# Side-chain replacements in a nanobody against an S1-like domain

The target was an S1-like domain-containing protein from Verrucomicrobiales, of which the sequence shown may be a single domain.

Target: MPKKSSISESDQIIGKAIIIEQLTESIVRASLPNGKIIHAHLPLKIKDKTTLTIGECILVRMNPYDFSRGRIIIDE

Starting nanobody: QVQLQESGGGLVQAGSSLRLACAATGSLSDFLRLGWYRQAPGKQRGMVAIIVGQSIRLYADSVKGRFTISRDNAKNTVYLQMNSLKPEDTATYYCHAREYNLDGYTLSSTDYWGQGTQVTVSS

Co-folded model of the target and the binder:
């Protein structure tokens, strides 16, 4: 099934999330305000190991058709 | 409004260290990105290091391993520890803040710049 790779910016959702667990150098589990758990990704341009702080609030950009995943906002 | 106050620039010999500091004050949102950019004569201003939130750090390739960005979260003060300085590090260093505001689904940002501090590294 093709994934929507060209969703317009008006279709994306920005939300706050709280880091609850770091899974890899670039992937964390985070909690949205409604309690939903998401996997949030650091952008690929971060190459070094990064230890993120549990409990830190981050901003994530999400596809409204897939709230299980988000991209951590760094430099936009 | 956010105000940025820079300090720590100067003239040093190659191989020396300097520590820059930048304090961000004023009406602050919950989400503030702080960082350092630099501009040498005849070049475009470029990112040196940024810190997002409390723990996410990004460095330009040219400074990795030599420069360290850190943040005092209680004071909203960012530091740039510059070790093993080279003549090519000579530039005006600018503190930068990006303040994010989330209104419903809409993210907006406002950029603030310091006045710059000169770093000159002689051979």
């Amino acid at each position: 099934m093709p994934k929507k790779s060209s969703i317009s910016e008006s279709d994306q959702i920005i939300g706050k999330a709280i880091i609850i667990e770091q899974l890899t150098e670039s992937i964390v589990r985070a909690s949205l305000p409604n309690g939903k758990i998401i996997h949030a990704h650091l952008p690929l341009k971060i190459k070094d190991k990064t230890t993120l702080t549990i409990g830190e609030c981050i901003l994530v950009r999400m596809n409204p058709y897939d709230f299980s995943r988000g991209r951590i906002i760094i430099d936009e | 409004q956010v105000q940025l106050q820079e300090s720590g620039g100067g003239l040093v010999q190659a191989g020396s260290s300097l520590r820059l500091a930048c304090a961000a004050t004023g009406s602050l949102s919950d989400f503030l990105r702080l960082g350092w950019y630099r501009q040498a004569p005849g070049k475009q201003r470029g990112m040196v290091a940024i810190i997002v939130g409390q723990s996410i750090r990004l460095y330009a390739d040219s400074v990795k391993g030599r420069f360290t960005i850190s943040r005092d979260n209680a004071k909203n003060t960012v530091y740039l520890q510059m070790n093993s300085l080279k003549p090519e590090d000579t530039a005006t260093y600018y503190c930068h803040a990006r303040e994010y505001n989330l209104d419903g689904y809409t993210l907006s940002s406002t950029d603030y710049w310091g006045q710059g501090t000169q770093v000159t590294v002689s051979s």

The site combined hydrophobic strand residues, including the target's Ile14 and Leu59, with the acidic Glu56 and the end of the chain, Ile74 to Glu76. Numbering is sequential along each chain and follows no antibody scheme. The structures and all effects on binding came from prediction, so they are presumably sensible estimates, but none was measured.

Each candidate was compared with the reference, the best design up to that point, which was initially the starting nanobody.

## p.Leu58Lys and p.Tyr105Val

Predicted affinity fell with p.Leu58Lys and p.Tyr105Val. In the reference, Leu58 of CDR2 lay against the target's Lys45 and Ile46, and Tyr105 of CDR3 against its Ile13. The candidate could not be placed reliably. Charge repulsion near Lys45 or reduced cover of Ile13 could have been responsible.

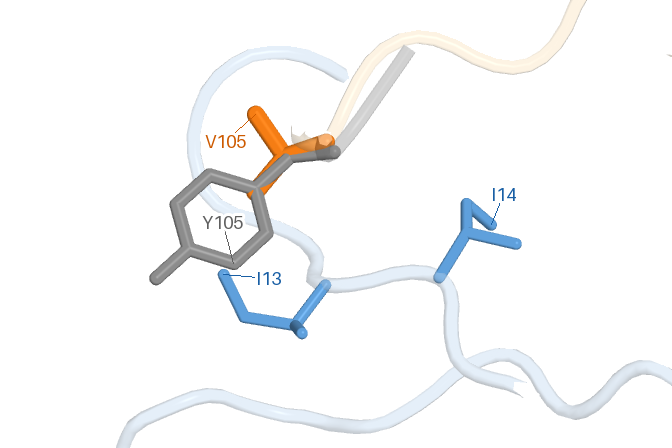
The p.Tyr105Val variant overlaid on the earlier pose, with the old side chain gray, the new one orange and target Ile13 and Ile14 blue. Throughout, dashed lines are the polar contacts of just the one model drawn; the text follows the consensus of the predictions, so the two can differ.

## p.Ser55Asn and p.Tyr105Asn

Combining p.Ser55Asn with p.Tyr105Asn gave a predicted loss. Ser55 in CDR2 had touched the target's Leu52 and hydrogen-bonded to its Glu56. Asparagine might have fitted poorly there, or been too polar to replace Tyr105 beside target Ile13, but the pose was uncertain.

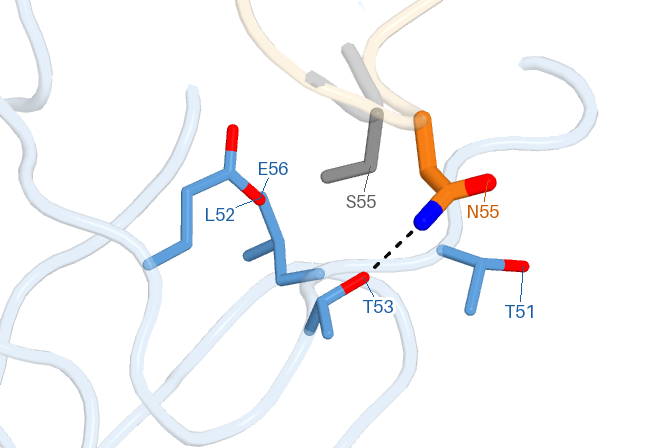
p.Ser55Asn with target Thr51, Leu52, Thr53 and Glu56.

## p.Asp103Phe

Predicted binding was improved by p.Asp103Phe, and this candidate became the reference. Neither side chain at this CDR3 position made a persistent contact with the target, so the contacts left the gain unexplained. Removing a negative charge or altering the loop's preferred shape may have helped.

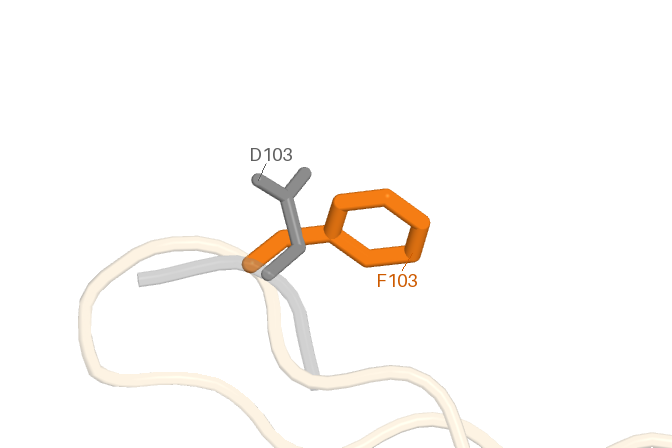
p.Asp103Phe, with no target residue near enough to be drawn.

## p.Arg98Gly

A large predicted loss followed p.Arg98Gly. From the base of CDR3, Arg98 had hydrogen-bonded to the backbone of the target's Glu76. Glycine has no side chain to supply that bond and may also have loosened the loop. No dependable pose emerged.

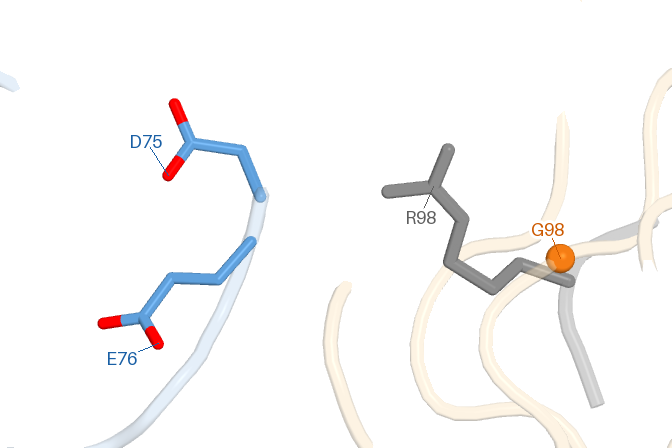
The p.Arg98Gly variant overlaid on the earlier pose, with target Asp75 and Glu76.

## p.Phe31Lys and p.Leu102Met

With p.Phe31Lys and p.Leu102Met, predicted affinity fell sharply. Phe31 in CDR1 had rested on the target's Cys57 and Leu59, while Leu102 in CDR3 covered its Ile14, Gly15 and Lys16. The binding mode became uncertain, perhaps because lysine brought charge to a nonpolar patch or flexible methionine fitted less well than leucine.

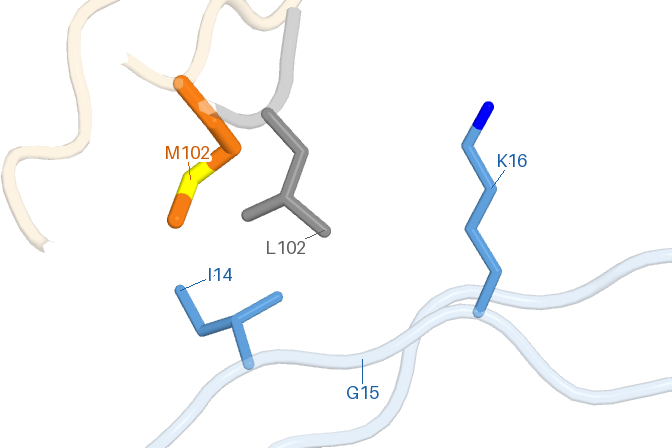
The p.Leu102Met variant overlaid on the earlier pose, with target Ile14, Gly15 and Lys16.

## p.Ile50Leu and p.Leu58Gly

The candidate carrying p.Ile50Leu and p.Leu58Gly had greatly reduced predicted binding. Ile50 in CDR2 had packed against the target's Asp75, and Leu58 against its Lys45 and Ile46. Glycine removed a side chain from that surface and leucine changed the branching at position 50. With no trustworthy pose, neither could be singled out.

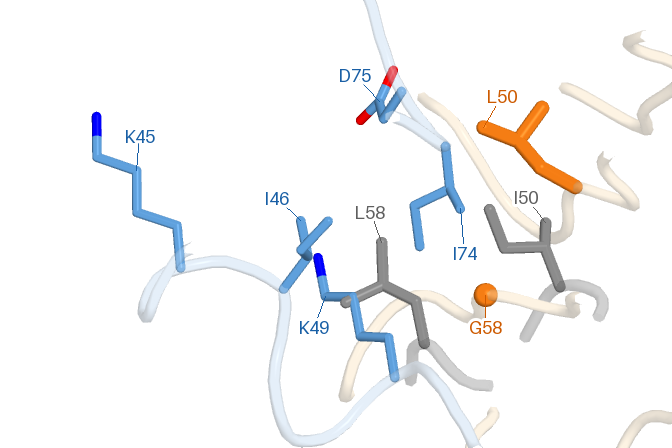
p.Leu58Gly and p.Ile50Leu with target Lys45, Ile46, Lys49, Ile74 and Asp75.

## p.Phe31Ile and p.Asn101Arg

Together, p.Phe31Ile and p.Asn101Arg produced a predicted gain, and both were carried forward. Ile31 gave up phenylalanine's contacts with the target's Cys57 and Leu59, but the nanobody's neighboring Leu32 now reached Leu59. Position 101 in CDR3 had no stable contact before or after. CDR1 repacking or added positive charge could have contributed, and an aromatic ring at position 31 was apparently dispensable.

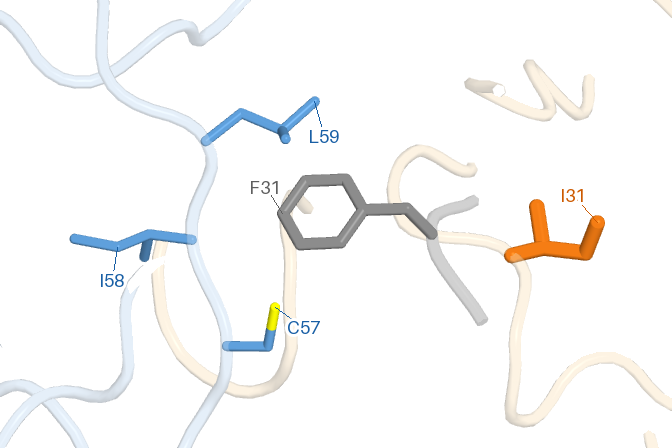
p.Phe31Ile with target Cys57, Ile58 and Leu59.

## p.Ile50Thr and p.Arg98Thr

Predicted affinity dropped steeply with p.Ile50Thr and p.Arg98Thr, and the pose was unresolved. Ile50 had been lying against the target's Ile74 and Asp75, with Arg98 bonded to the backbone of its Glu76. Threonine offered less nonpolar surface at the first position and was probably too short at the second.

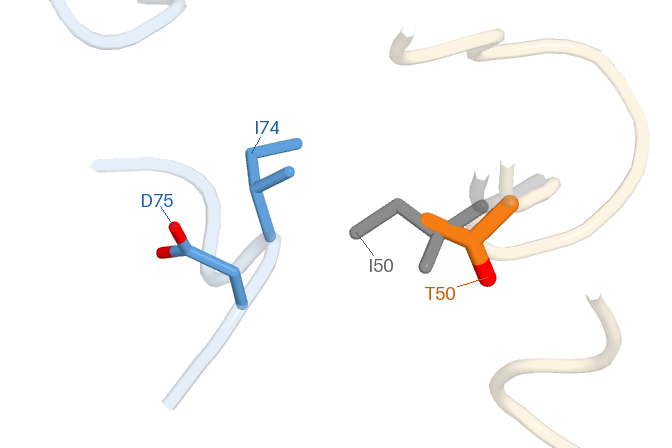
The p.Ile50Thr variant overlaid on the earlier pose, with target Ile74 and Asp75.

## p.Arg33Lys and p.Ser55Ile

Introducing p.Arg33Lys and p.Ser55Ile caused a large predicted loss. Arg33 in CDR1 had hydrogen-bonded to the target backbone at Asp75 and Glu76, and Ser55 to the target's Glu56 and Thr53 backbone. Lysine kept the charge without arginine's broad array of donors, while isoleucine lacked a hydroxyl. Either might explain why no convincing pose formed.

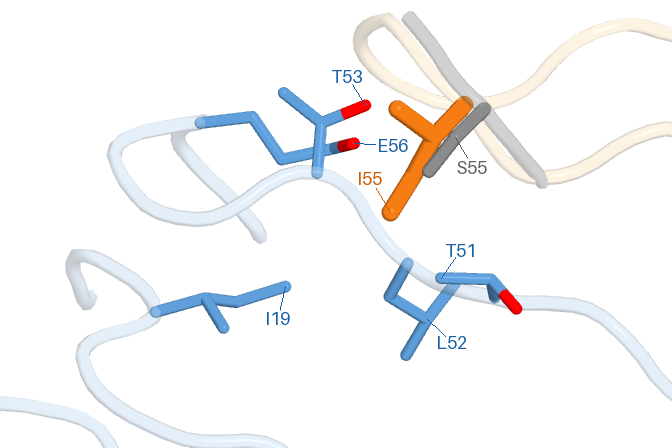
The p.Ser55Ile variant overlaid on the earlier pose, with target Ile19, Thr51, Leu52, Thr53 and Glu56.

## p.Val52Thr and p.Ile56Glu

Predicted binding was much reduced by p.Val52Thr with p.Ile56Glu. Both original CDR2 side chains had met the target's Ile74, and Ile56 also reached its Leu42 and Leu52. Putting a hydroxyl and a carboxylate into this hydrophobic cluster was plausibly costly, although the new pose was too doubtful to interpret.

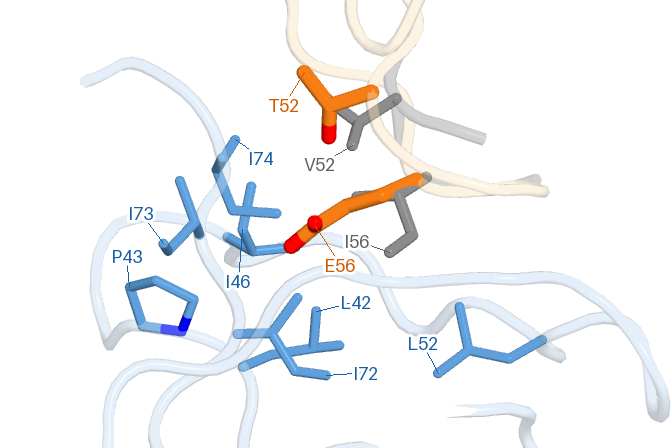
The variant with p.Ile56Glu and p.Val52Thr overlaid on the earlier pose, near target Leu42, Ile46, Leu52 and Ile74.

## p.Gln54Lys and p.Leu58Tyr

The pairing of p.Gln54Lys and p.Leu58Tyr brought a steep fall in predicted affinity. Gln54 in CDR2 had leaned on the target's Glu56 and bonded to it through its own backbone, while Leu58 now sat against target Ile46 and Asp75. Lysine might have complemented Glu56 and tyrosine might have been too bulky, but there was no reliable pose in which to check.

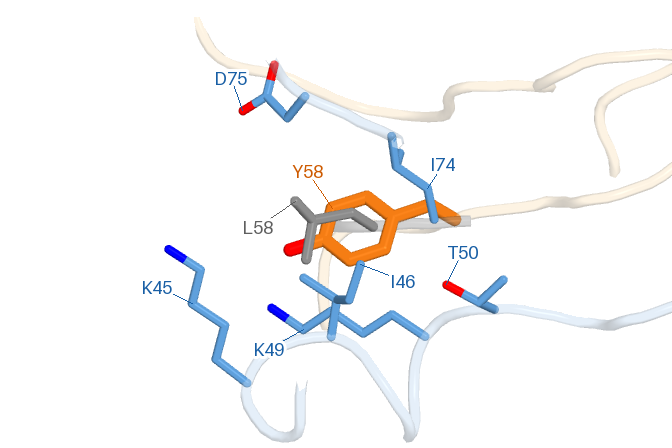
p.Leu58Tyr with target Lys45, Ile46, Lys49, Thr50, Ile74 and Asp75.

## p.Tyr100Phe

On its own, p.Tyr100Phe reduced predicted binding. The CDR3 ring still packed against the target's Leu59, but tyrosine's hydrogen bond to the backbone of target Glu76 was gone. Since the side chains differ only by a hydroxyl, that bond was the likely cause.

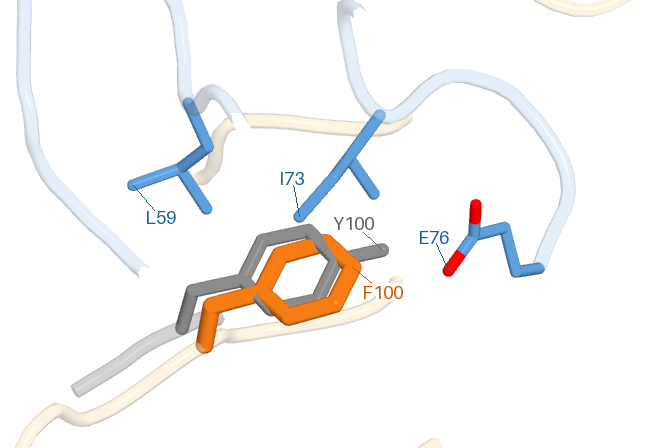
p.Tyr100Phe with target Leu59, Ile73 and Glu76.

## p.Arg98His

There was a predicted loss with p.Arg98His. Histidine only grazed the target's Glu76, where arginine had made a hydrogen bond. New contacts from the nanobody's Arg33, Ile56 and Tyr100 to target Ile74, Ile46 and Ile73, respectively, apparently failed to compensate. As with glycine and threonine, the side chain seemed to lack the necessary reach.

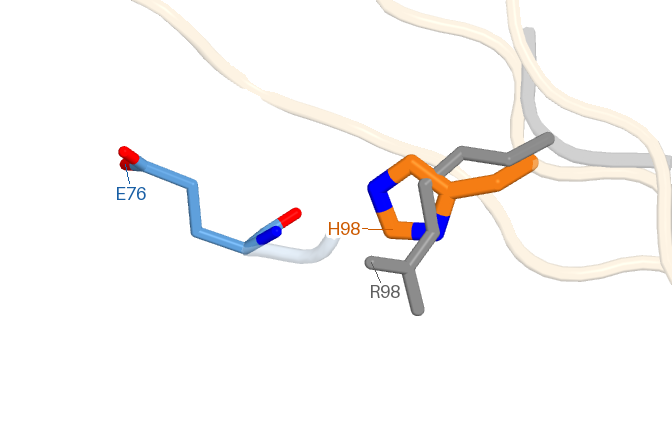
p.Arg98His with target Glu76.

## p.Gln54Asn

Shortening the side chain through p.Gln54Asn gave a large predicted loss. Asparagine retained the backbone hydrogen bond to the target's Glu56 but no longer packed against it. Nearby, the nanobody's Ser55 and Ile56 left target Leu52 and Leu42, and its Arg33 lost the bond to target Asp75, while other CDR2 contacts formed. Glutamine's length may have mattered, though these shifts did not clearly account for so large an effect.

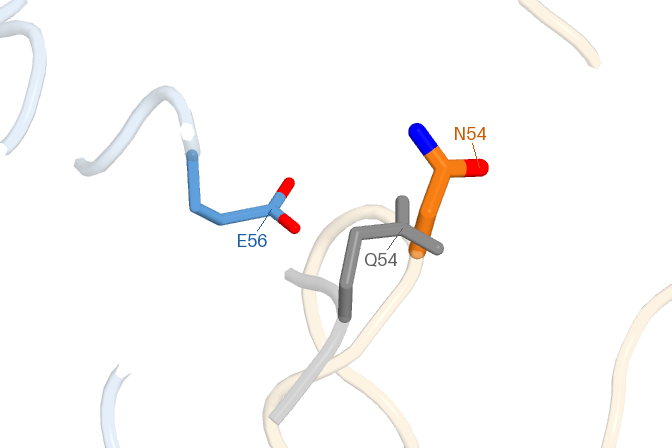
p.Gln54Asn with target Glu56.

## p.Leu107Gly

Predicted affinity rose with p.Leu107Gly, which entered the reference. Leu107 in CDR3 had packed against the target's Ile14, whereas glycine made a main-chain hydrogen bond with its Gln12, and the pose shifted. The nanobody's Leu32 gained target Cys57, its Val52 gained Leu59, and its Arg33 exchanged the Asp75 backbone for that of Ile74. Its Ser55 and Ile56 again left target Leu52 and Leu42, so those contacts seemed dispensable. Glycine perhaps let the nanobody settle more comfortably.

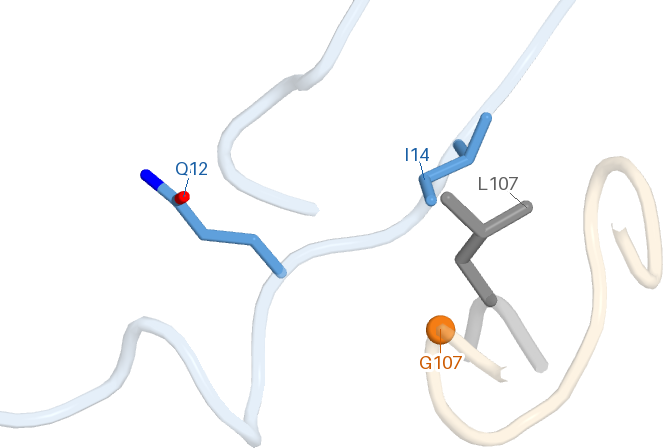
p.Leu107Gly with the old binder overlaid on the new pose, showing target Gln12 and Ile14.

## p.Gly53Ser

The replacement p.Gly53Ser yielded a predicted gain and was kept. Glycine in CDR2 had only brushed the target's Glu56 and Cys57. Serine packed against Cys57 and hydrogen-bonded to both its backbone and Glu56. This probably outweighed the loss of contacts between the nanobody's Val52 and target Leu59, and between its Gly107 and target Gln12.

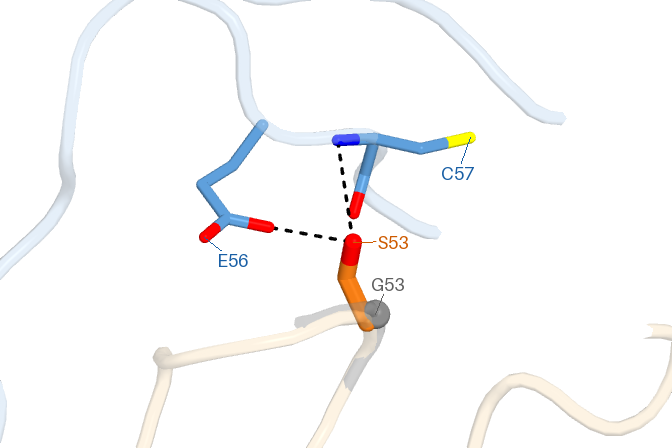
p.Gly53Ser with target Glu56 and Cys57.

## p.Arg57Thr and p.Gly104Gln

With p.Arg57Thr and p.Gly104Gln, predicted binding was improved, and both were retained. Position 57 in CDR2 kept its backbone hydrogen bond to the target's Thr50. In CDR3, glycine had skimmed target Ile13, and glutamine only skimmed Gln12 and Ile13. These small differences neither explained the gain nor showed which replacement mattered.

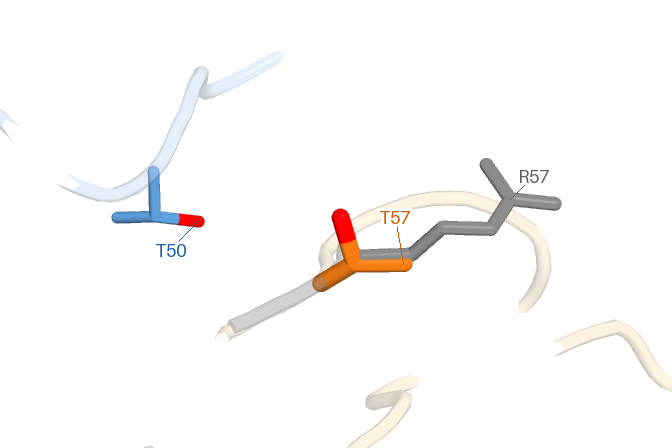
p.Arg57Thr with target Thr50.

## The resulting nanobody

That candidate was the best overall, with a confidently modelled interface and a large predicted gain over the start. It carried p.Phe31Ile, p.Gly53Ser, p.Arg57Thr, p.Asn101Arg, p.Asp103Phe, p.Gly104Gln and p.Leu107Gly.

Final nanobody: QVQLQESGGGLVQAGSSLRLACAATGSLSDILRLGWYRQAPGKQRGMVAIIVSQSITLYADSVKGRFTISRDNAKNTVYLQMNSLKPEDTATYYCHAREYRLFQYTGSSTDYWGQGTQVTVSS

Phe103, which initially had no lasting contact, now made a main-chain hydrogen bond with the target's Ile14 and packed against its Gly15, Leu32, Pro33 and Met62. The nanobody's framework Asp61 formed a salt bridge with target Lys49.

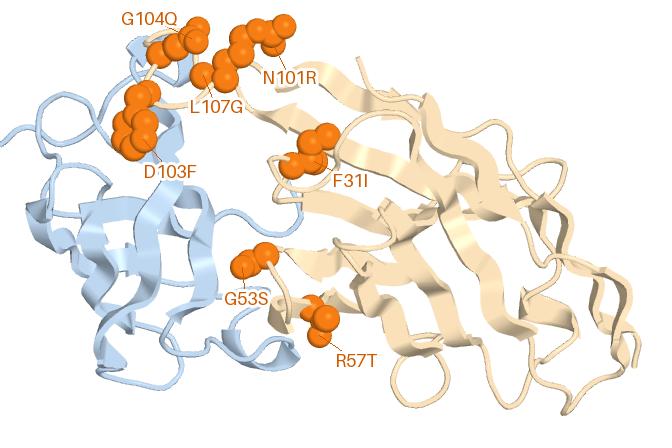
The final complex, with the target pale blue, the binder pale orange and side chains differing from the start as orange spheres.

## What this target wants from a binder

The predictions favored long hydrogen-bond donors reaching the backbone at the end of the target chain, most clearly the nanobody's Arg98 and the hydroxyl of its Tyr100. Around target Glu56 and Cys57, they favored a small hydroxyl side chain at binder position 53 and glutamine at 54. In CDR3, they preferred phenylalanine at 103, eventually seated on a nonpolar patch, and glycine at 107.

The nanobody's Leu32, Ile50, Val52, Ile56, Leu58 and Leu102 supplied hydrophobic packing, while its Arg33 and Ser55 added hydrogen bonds. The case for these was weaker, since Leu32 was never replaced and the others changed only in pairs.

On these predictions, the changes to avoid were shortening Arg98 or Gln54, removing the Tyr100 hydroxyl and, more tentatively, putting polar or charged groups into the cluster facing the target's Leu52 and Ile74.